# Binding a Rap1a immunity protein domain with a minibinder

The target was a Rap1a immunity protein domain-containing protein from Rhodobacterales.

Target sequence: MAVTGLAICPQVSLAEGFTGKDFSAWPVESQDSFIQTSVTMAGVVLTQLQPEKSTCIDKWYIGEGRRAERDAYIRETIIAYSNFHPSGTLLAILVEACGSLK

Starting minibinder: MKKEDFKKALKTFKEQKDSPEYKNAFGFIYARKDLSPEEKEELIEIVEEDLEEMAEYLENPEELEKILDEIFKKKQ

A model of the two together, with the target as the first chain:
């Protein structure tokens, strides 16, 4: 498989209309970076608001060496439900794992 | 959680791009040696916009419930 790498990042007009279809076209390395960063950022922001949810997310995502497993799960889910925004899919996964983020 | 609270926290975080907290959060992107600095910034912008979209879902739980139902087949 060519690392098309899109040495160029993901498609440029992404802010609007970004969906799982756009995400699925990215190189795996960019998909991984997006997932890893998005989960980390959600946890960082939630530390200020709902620290117990941030703790749950850390345990779910990183605990017991499961990050690679969680990355694969999140990636496959975003791709399988490619009509959704990846942010919505990712948030749904975190809510299922850790409960409502009210 | 109120949408305003999440958005305020996110905005405050984005305004402190020099902070160690910001740099640590984007460490997975900054560590990519295959991306130019411009490409790294583009991916960071995508993540930031994605987090703003999360805030919208938190304000509109009906849309989030649709996603939960589709993926996990919940019936509420």
């Amino acid at each position: 498989m060519a690392v098309t790498g899109l040495a160029i990042c993901p498609q440029v007009s992404l802010a609007e209309g970004f969906t799982g279809k756009d995400f699925s076209a990215w190189p795996v390395e960019s998909q991984d970076s997006f997932i890893q960063t998005s989960v980390t950022m959600a946890g960082v922001v939630l530390t200020q608001l709902q620290p117990e949810k941030s703790t749950c997310i850390d345990k779910w995502y990183i605990g017991e060496g499961r990050r690679a497993e969680r990355d694969a799960y999140i990636r496959e889910t975003i791709i399988a439900y490619s009509n959704f925004h990846p942010s919505g899919t990712l948030l749904a996964i975190l809510v299922e794992a850790c409960g409502s983020l009210k | 959680m109120k949408k305003e609270d999440f958005k305020k926290a996110l905005k405050t975080f984005k305004e402190q791009k020099d902070s160690p907290e910001y740099k640590n959060a984007f460490g997975f992107i900054y560590a990519r040696k295959d991306l130019s600095p411009e490409e790294k910034e583009e991916l960071i912008e995508i993540v930031e916009e994605d987090l703003e979209e999360m805030a919208e879902y938190l304000e509109n739980p009906e849309e989030l419930e649709k996603i939960l139902d589709e993926i996990f087949k919940k019936k509420q």

All structures and binding effects described here were predicted by computation, not measured.

## Binder helices along the target surface

Round 1 introduced Leu58Lys+Ile67Leu+Phe72Tyr into the starting binder, the initial working design. Leu58 had touched target Leu91; Ile67, target Phe84, Gly88 and Ala92; and Phe72, target Ala92, Ile93 and Glu96. Predicted binding was weaker, and the mutations were dropped. Leu67 kept the same partners, but Lys58 hydrogen-bonded to the target backbone at Leu101 and Lys102, and Tyr72 made no lasting contact. Lost nonpolar packing probably outweighed the new bonds.

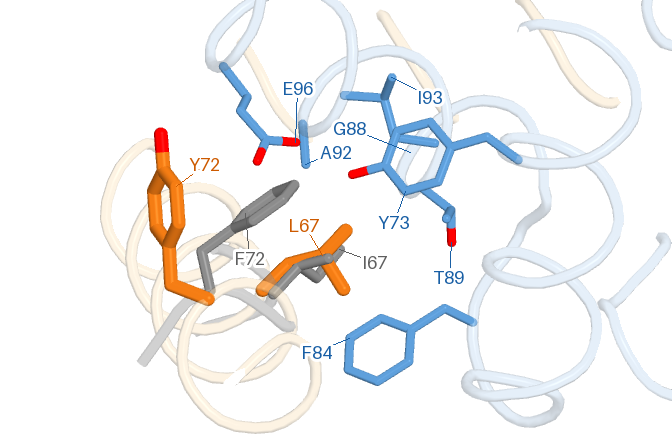
Ile67Leu and Phe72Tyr near target Phe84, Ala92 and Ile93, with old side chains gray, new ones orange and target residues blue. These views use one predicted model apiece and draw its polar contacts as dashes; the text follows the consensus of the predictions, so the two can differ.

Round 2 tried Phe28Tyr, on a ring that lay against target Gln36 and Arg67. Predicted binding was about the same, so Phe28 stayed. Tyrosine preserved the packing and hydrogen-bonded to Arg67, a bond that may have merely replaced bonds to water.

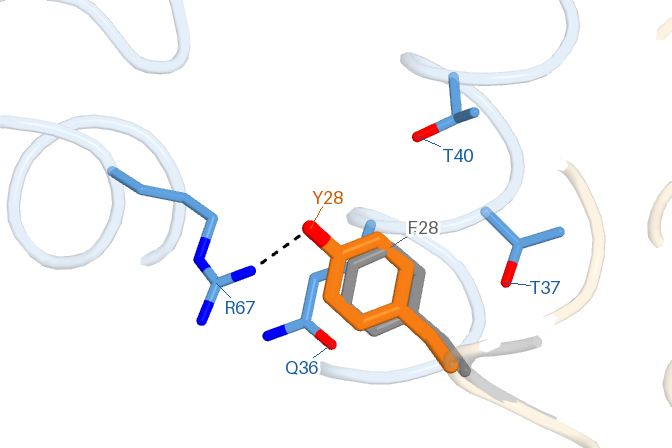
Phe28Tyr beside target Gln36 and Arg67.

In round 3, Glu39Ala+Glu42Phe replaced glutamates that touched target Ile8 and Cys9, respectively. The variant was predicted to bind about as well and was not kept. Ala39 lost steady contact, while Phe42 took over Ile8, perhaps an even exchange.

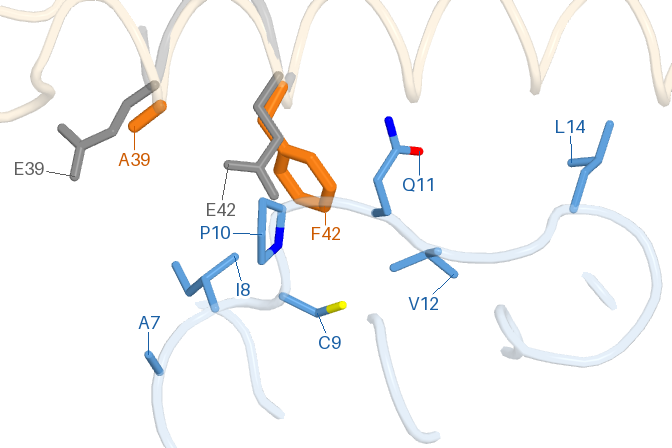
Glu39Ala+Glu42Phe by target Ile8, Cys9 and Val12.

Round 4 combined Arg32Gln+Ile46Leu+Val47Leu. Arg32 had hydrogen-bonded to target Ser30, Ser33 and the Glu29 backbone. Ile46 had nestled among target Leu14, Phe18, Trp26 and Phe34, and Val47 against target Phe34 and Thr37. This variant was predicted to bind worse and was discarded. Gln32 only grazed target Ser33, Leu46 met target Val12 and Trp26, and Leu47 kept its partners. Either the lost hydrogen bonds or a poorer fit among the aromatic rings could explain the decline.

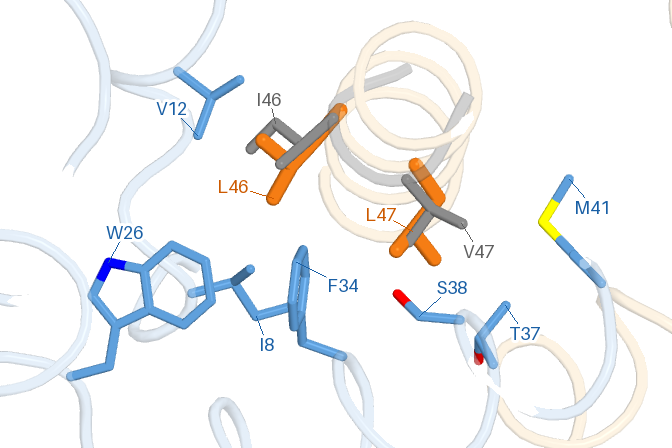
Ile46Leu and Val47Leu near target Trp26, Phe34 and Thr37.

Round 5 made Glu39Pro, where the glutamate rested on target Ile8. Predicted binding was essentially unchanged, and the working design stood. Proline also touched Ile8, suggesting that this contact needed no charge.

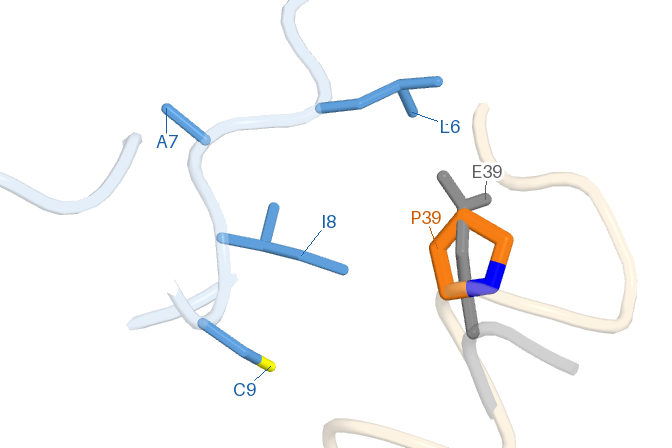
Glu39Pro next to target Ile8 and Cys9.

Round 6 brought Phe28Ala+Ile29Tyr+Leu58Glu. Phe28 had covered target Gln36 and Arg67, Ile29 had met target Thr37, and Leu58 target Leu91. Predicted binding weakened, and nothing was carried forward. Ala28 scarcely reached Gln36, while Tyr29 lay against target Ser33 and Thr37 and hydrogen-bonded to the Phe34 backbone. Glu58 shifted to target Leu101. As in round 1, a charged residue at 58 had abandoned Leu91, a plausible cost, though neither round isolated it.

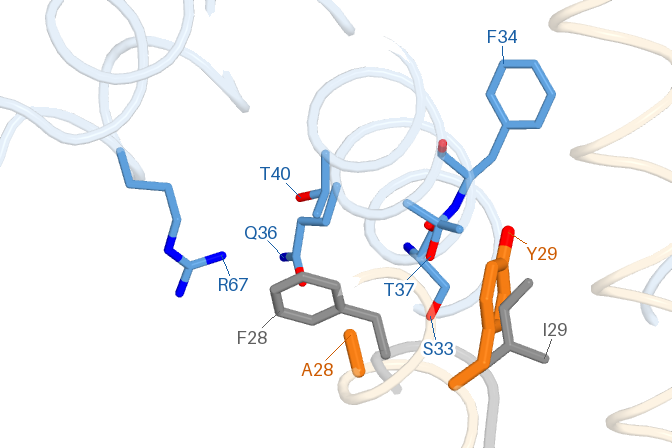
Phe28Ala and Ile29Tyr near target Ser33, Gln36 and Thr37.

In round 7, Asp5Glu lengthened a side chain touching target Leu49. Predicted binding held level, and Asp5 was retained. Glutamate offered the same charge and the same contact, so the extra length apparently added little.

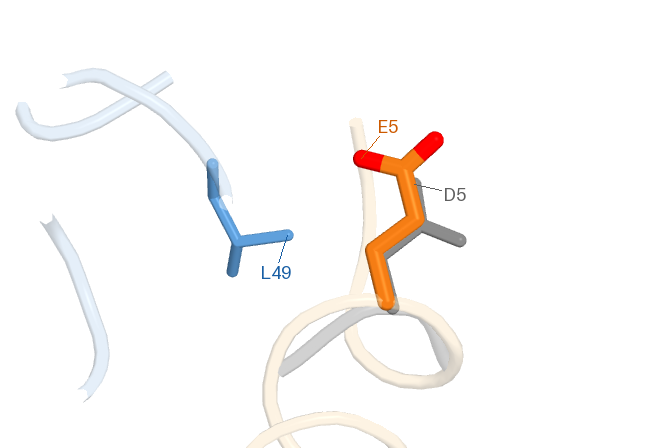
Asp5Glu beside target Leu49.

Round 8 tested Leu43Ile+Met54Arg+Leu64Ile. Leu43 had contacted target Trp26; Met54, target Ser87, Leu90 and Leu91; and Leu64, target Leu91 and Ala92. Predicted binding was far weaker, and the set was rejected. The variant could not be placed reliably on the target, so its contacts were unknown. Burying arginine's charge among leucines was a likely cause, although the isoleucines, which branch close to the backbone, might also have disturbed the packing.

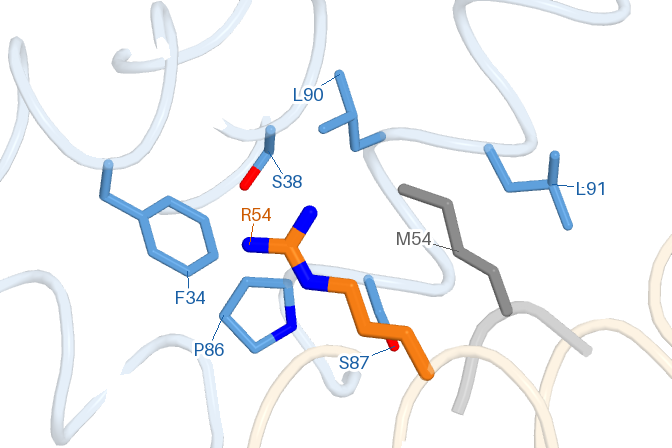
Met54Arg, with the variant overlaid on the earlier design's pose, near target Ser87, Leu90 and Leu91.

## Around the binder's second helix

Round 9 paired Phe28Ser+Leu68Asp, removing the ring from target Gln36 and Arg67 and the leucine from target Ala92 and Val95. The variant was predicted to bind about equally well and was set aside. Ser28 only brushed target Ser33, Gln36 and Thr37, and Asp68 sat near the similarly charged target Glu96. These contacts did not explain the tolerance.

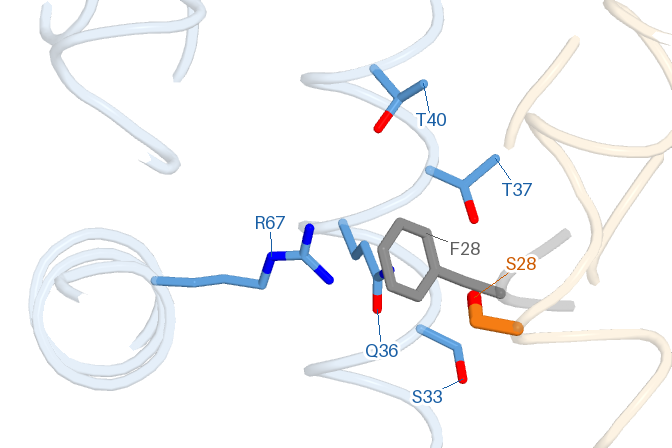
Phe28Ser near target Ser33, Gln36 and Thr37.

Round 10 made Leu10Tyr+Phe28Tyr+Ile67Val. Leu10 had lightly touched target Met41 and Val45, Phe28 had met target Gln36 and Arg67, and Ile67 target Phe84, Gly88 and Ala92. Predicted binding showed no real change, so the working design remained. Tyr10 settled against Met41 and Val45, Tyr28 again bonded to Arg67, and Val67 lost Gly88. Small gains and losses may have cancelled.

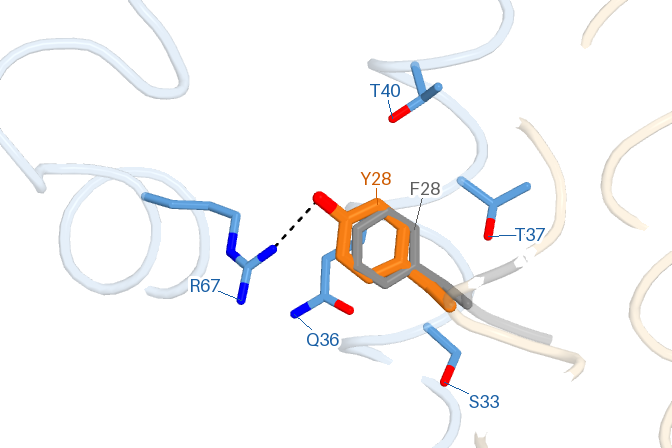
Phe28Tyr with target Gln36, Thr40 and Arg67.

In round 11, Phe28Trp enlarged the ring lying on target Gln36 and Arg67. Predicted binding was similar, and the mutation was not adopted. Tryptophan kept that packing and hydrogen-bonded to target Thr40. An added polar bond here again seemed to be worth little.

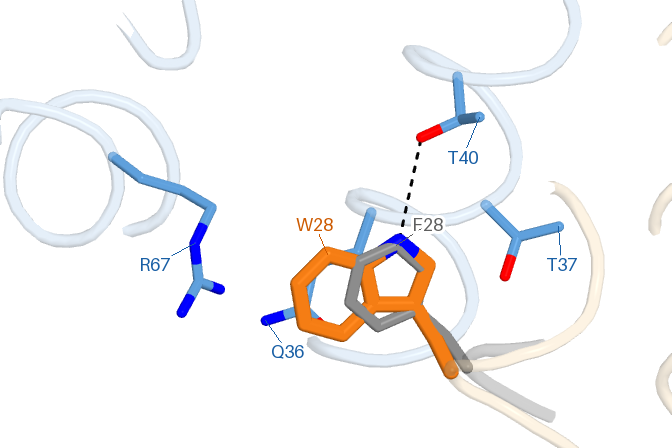
Phe28Trp beside target Gln36, Thr40 and Arg67.

Round 12 made Phe26Tyr, on a ring that touched target Thr37 and Met41. Predicted binding was stronger, and this became the working design. Tyr26 had the same partners and no hydrogen bond to the target. Elsewhere, binder Ala9 gained target Gln48, binder Leu10 gained target Val45, and binder Ala25 traded target Met41 for a backbone hydrogen bond to Thr37. The hydroxyl may have acted indirectly, by adjusting how the first two helices sat.

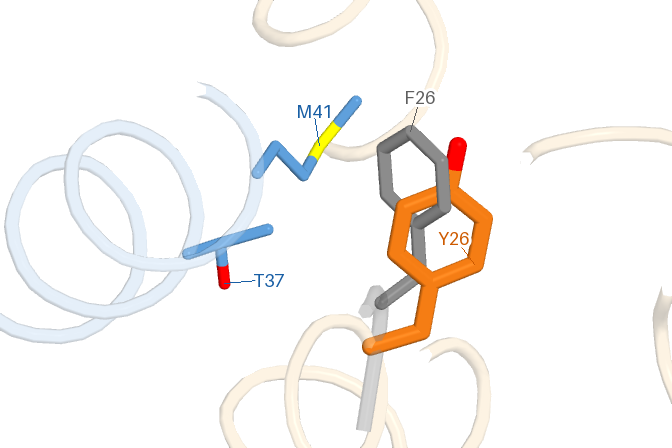
Phe26Tyr against target Thr37 and Met41.

## The third helix and its flanking contacts

Round 13 introduced Asn24Glu+Asp50Ser+Glu70Lys. Asn24 had lacked a stable target partner. Asp50 had touched target Phe34, Pro86 and Ser87, hydrogen-bonding to the last, and Glu70 had lain on target Tyr81 and Phe84. The variant was predicted to bind better, and all three mutations were carried forward. Glu24 reached target Thr40, Ser50 kept Phe34 and bonded to Ser87 through its own backbone, and Lys70 stayed on the aromatic rings. Binder Glu53 also gained target His85. Removing a charge beside Phe34 may have helped, as may the new packing, but no mutation was tested alone.

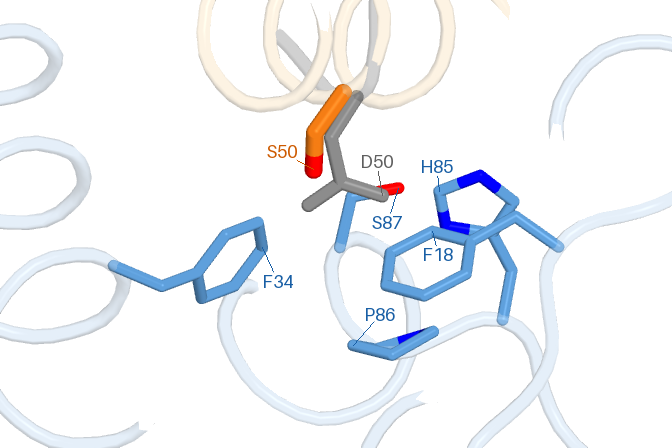
Asp50Ser among target Phe34, Pro86 and Ser87.

Round 14 tried Leu51Met+Glu53Lys. Leu51 had sat against target Ser38, Met41 and Ala42, and Glu53 against target His85. Predicted binding strengthened, and both mutations joined the working design. The partners were unchanged, so they did not explain the gain. Flexible methionine may have fitted more closely, or the charge reversal may have been favorable.

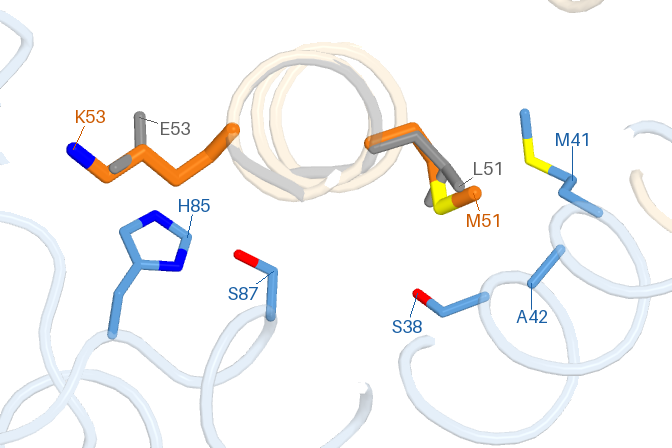
Leu51Met+Glu53Lys near target Ser38, Met41, Ala42 and His85.

Round 15 combined Phe28Thr+Met51Ile. Phe28 had covered target Gln36 and Arg67 while its backbone bonded to target Ser33, and Met51 had touched target Ser38, Met41 and Ala42. The variant was predicted to bind much worse and was dropped. Thr28 made only glancing contacts, Ile51 lost Ala42, and binder Glu24 left target Thr40. Because serine had been tolerated at 28 in an earlier design, poor fit at 51 was a reasonable suspect. Threonine's low preference for helices could also have contributed.

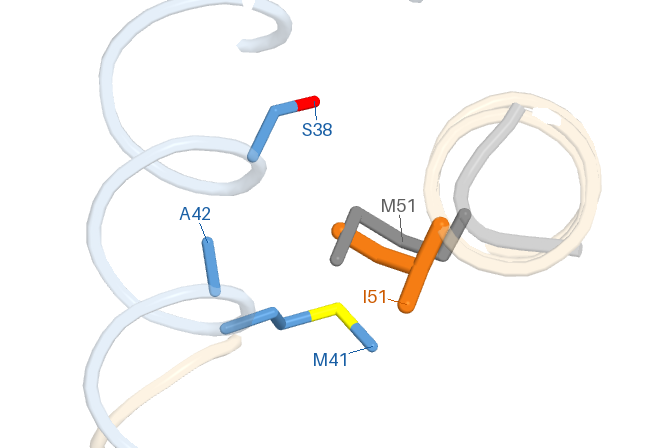
Met51Ile beside target Ser38, Met41 and Ala42.

Round 16 tested Ala9Arg+Glu21Asp+Ile67Lys. Ala9 had touched target Gln48 and Leu49; Glu21, target Val44; and Ile67, target Phe84, Gly88 and Ala92. Predicted binding was far weaker, leaving the working design as it was. Arg9 kept only Leu49, Asp21 held Val44, and Lys67 kept only Phe84. Binder Lys70 also left target Tyr81 and Phe84, and binder Met1 lost its backbone bond to target Lys102. Long, charged side chains in close-packed sites may have loosened both ends of the binder.

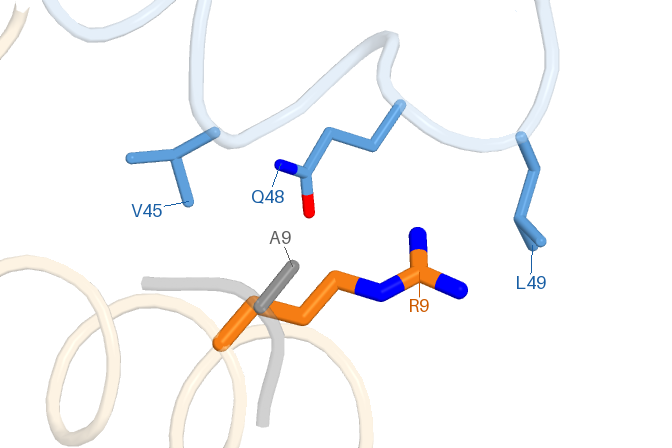
Ala9Arg near target Val45, Gln48 and Leu49.

## The whole interface

The best design was the one from round 14, carrying Asn24Glu+Phe26Tyr+Asp50Ser+Leu51Met+Glu53Lys+Glu70Lys. It was predicted to bind far better than the starting design, with a confidently modelled interface.

Final minibinder: MKKEDFKKALKTFKEQKDSPEYKEAYGFIYARKDLSPEEKEELIEIVEESMEKMAEYLENPEELEKILDKIFKKKQ

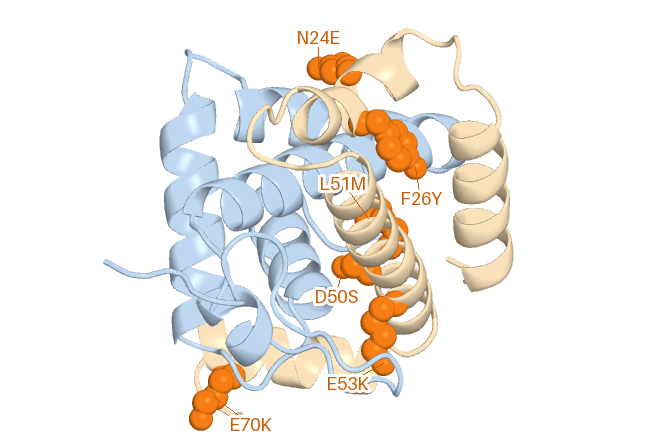
The final complex, with the target pale blue, the binder pale orange and side chains that differ from the start as orange spheres.

The predictions favored a broad, largely nonpolar binder face. Binder Ile46 and Val47 met the aromatic patch around target Phe34. Binder Met54, Leu58 and Leu64 surrounded target Leu91, while binder Ile67 and Phe72 covered target Ala92. Binder Phe6, Leu10, Phe13, Tyr26 and Met51 lined the target helix bearing Met41 and Val45, and binder Arg32 supplied hydrogen bonds around target Ser30 and Ser33.

Tyrosine at binder position 26 was the only predicted gain traced to a single mutation. Glutamate at 24, small neutral serine at 50 and lysine at 70 were favored as a group, as were methionine at 51 and lysine at 53. Positions 5, 39 and 42 tolerated the changes tried, and extra hydrogen bonds from position 28 brought no benefit.

The predictions disfavored combinations that put charges at binder positions 9, 54, 58 or 67, shortened Arg32 while reshaping Ile46 and Val47, or paired threonine at 28 with isoleucine at 51. Although these effects were not isolated, they pointed toward keeping well-fitted nonpolar side chains on the target's hydrophobic patches rather than trading them for polar contacts.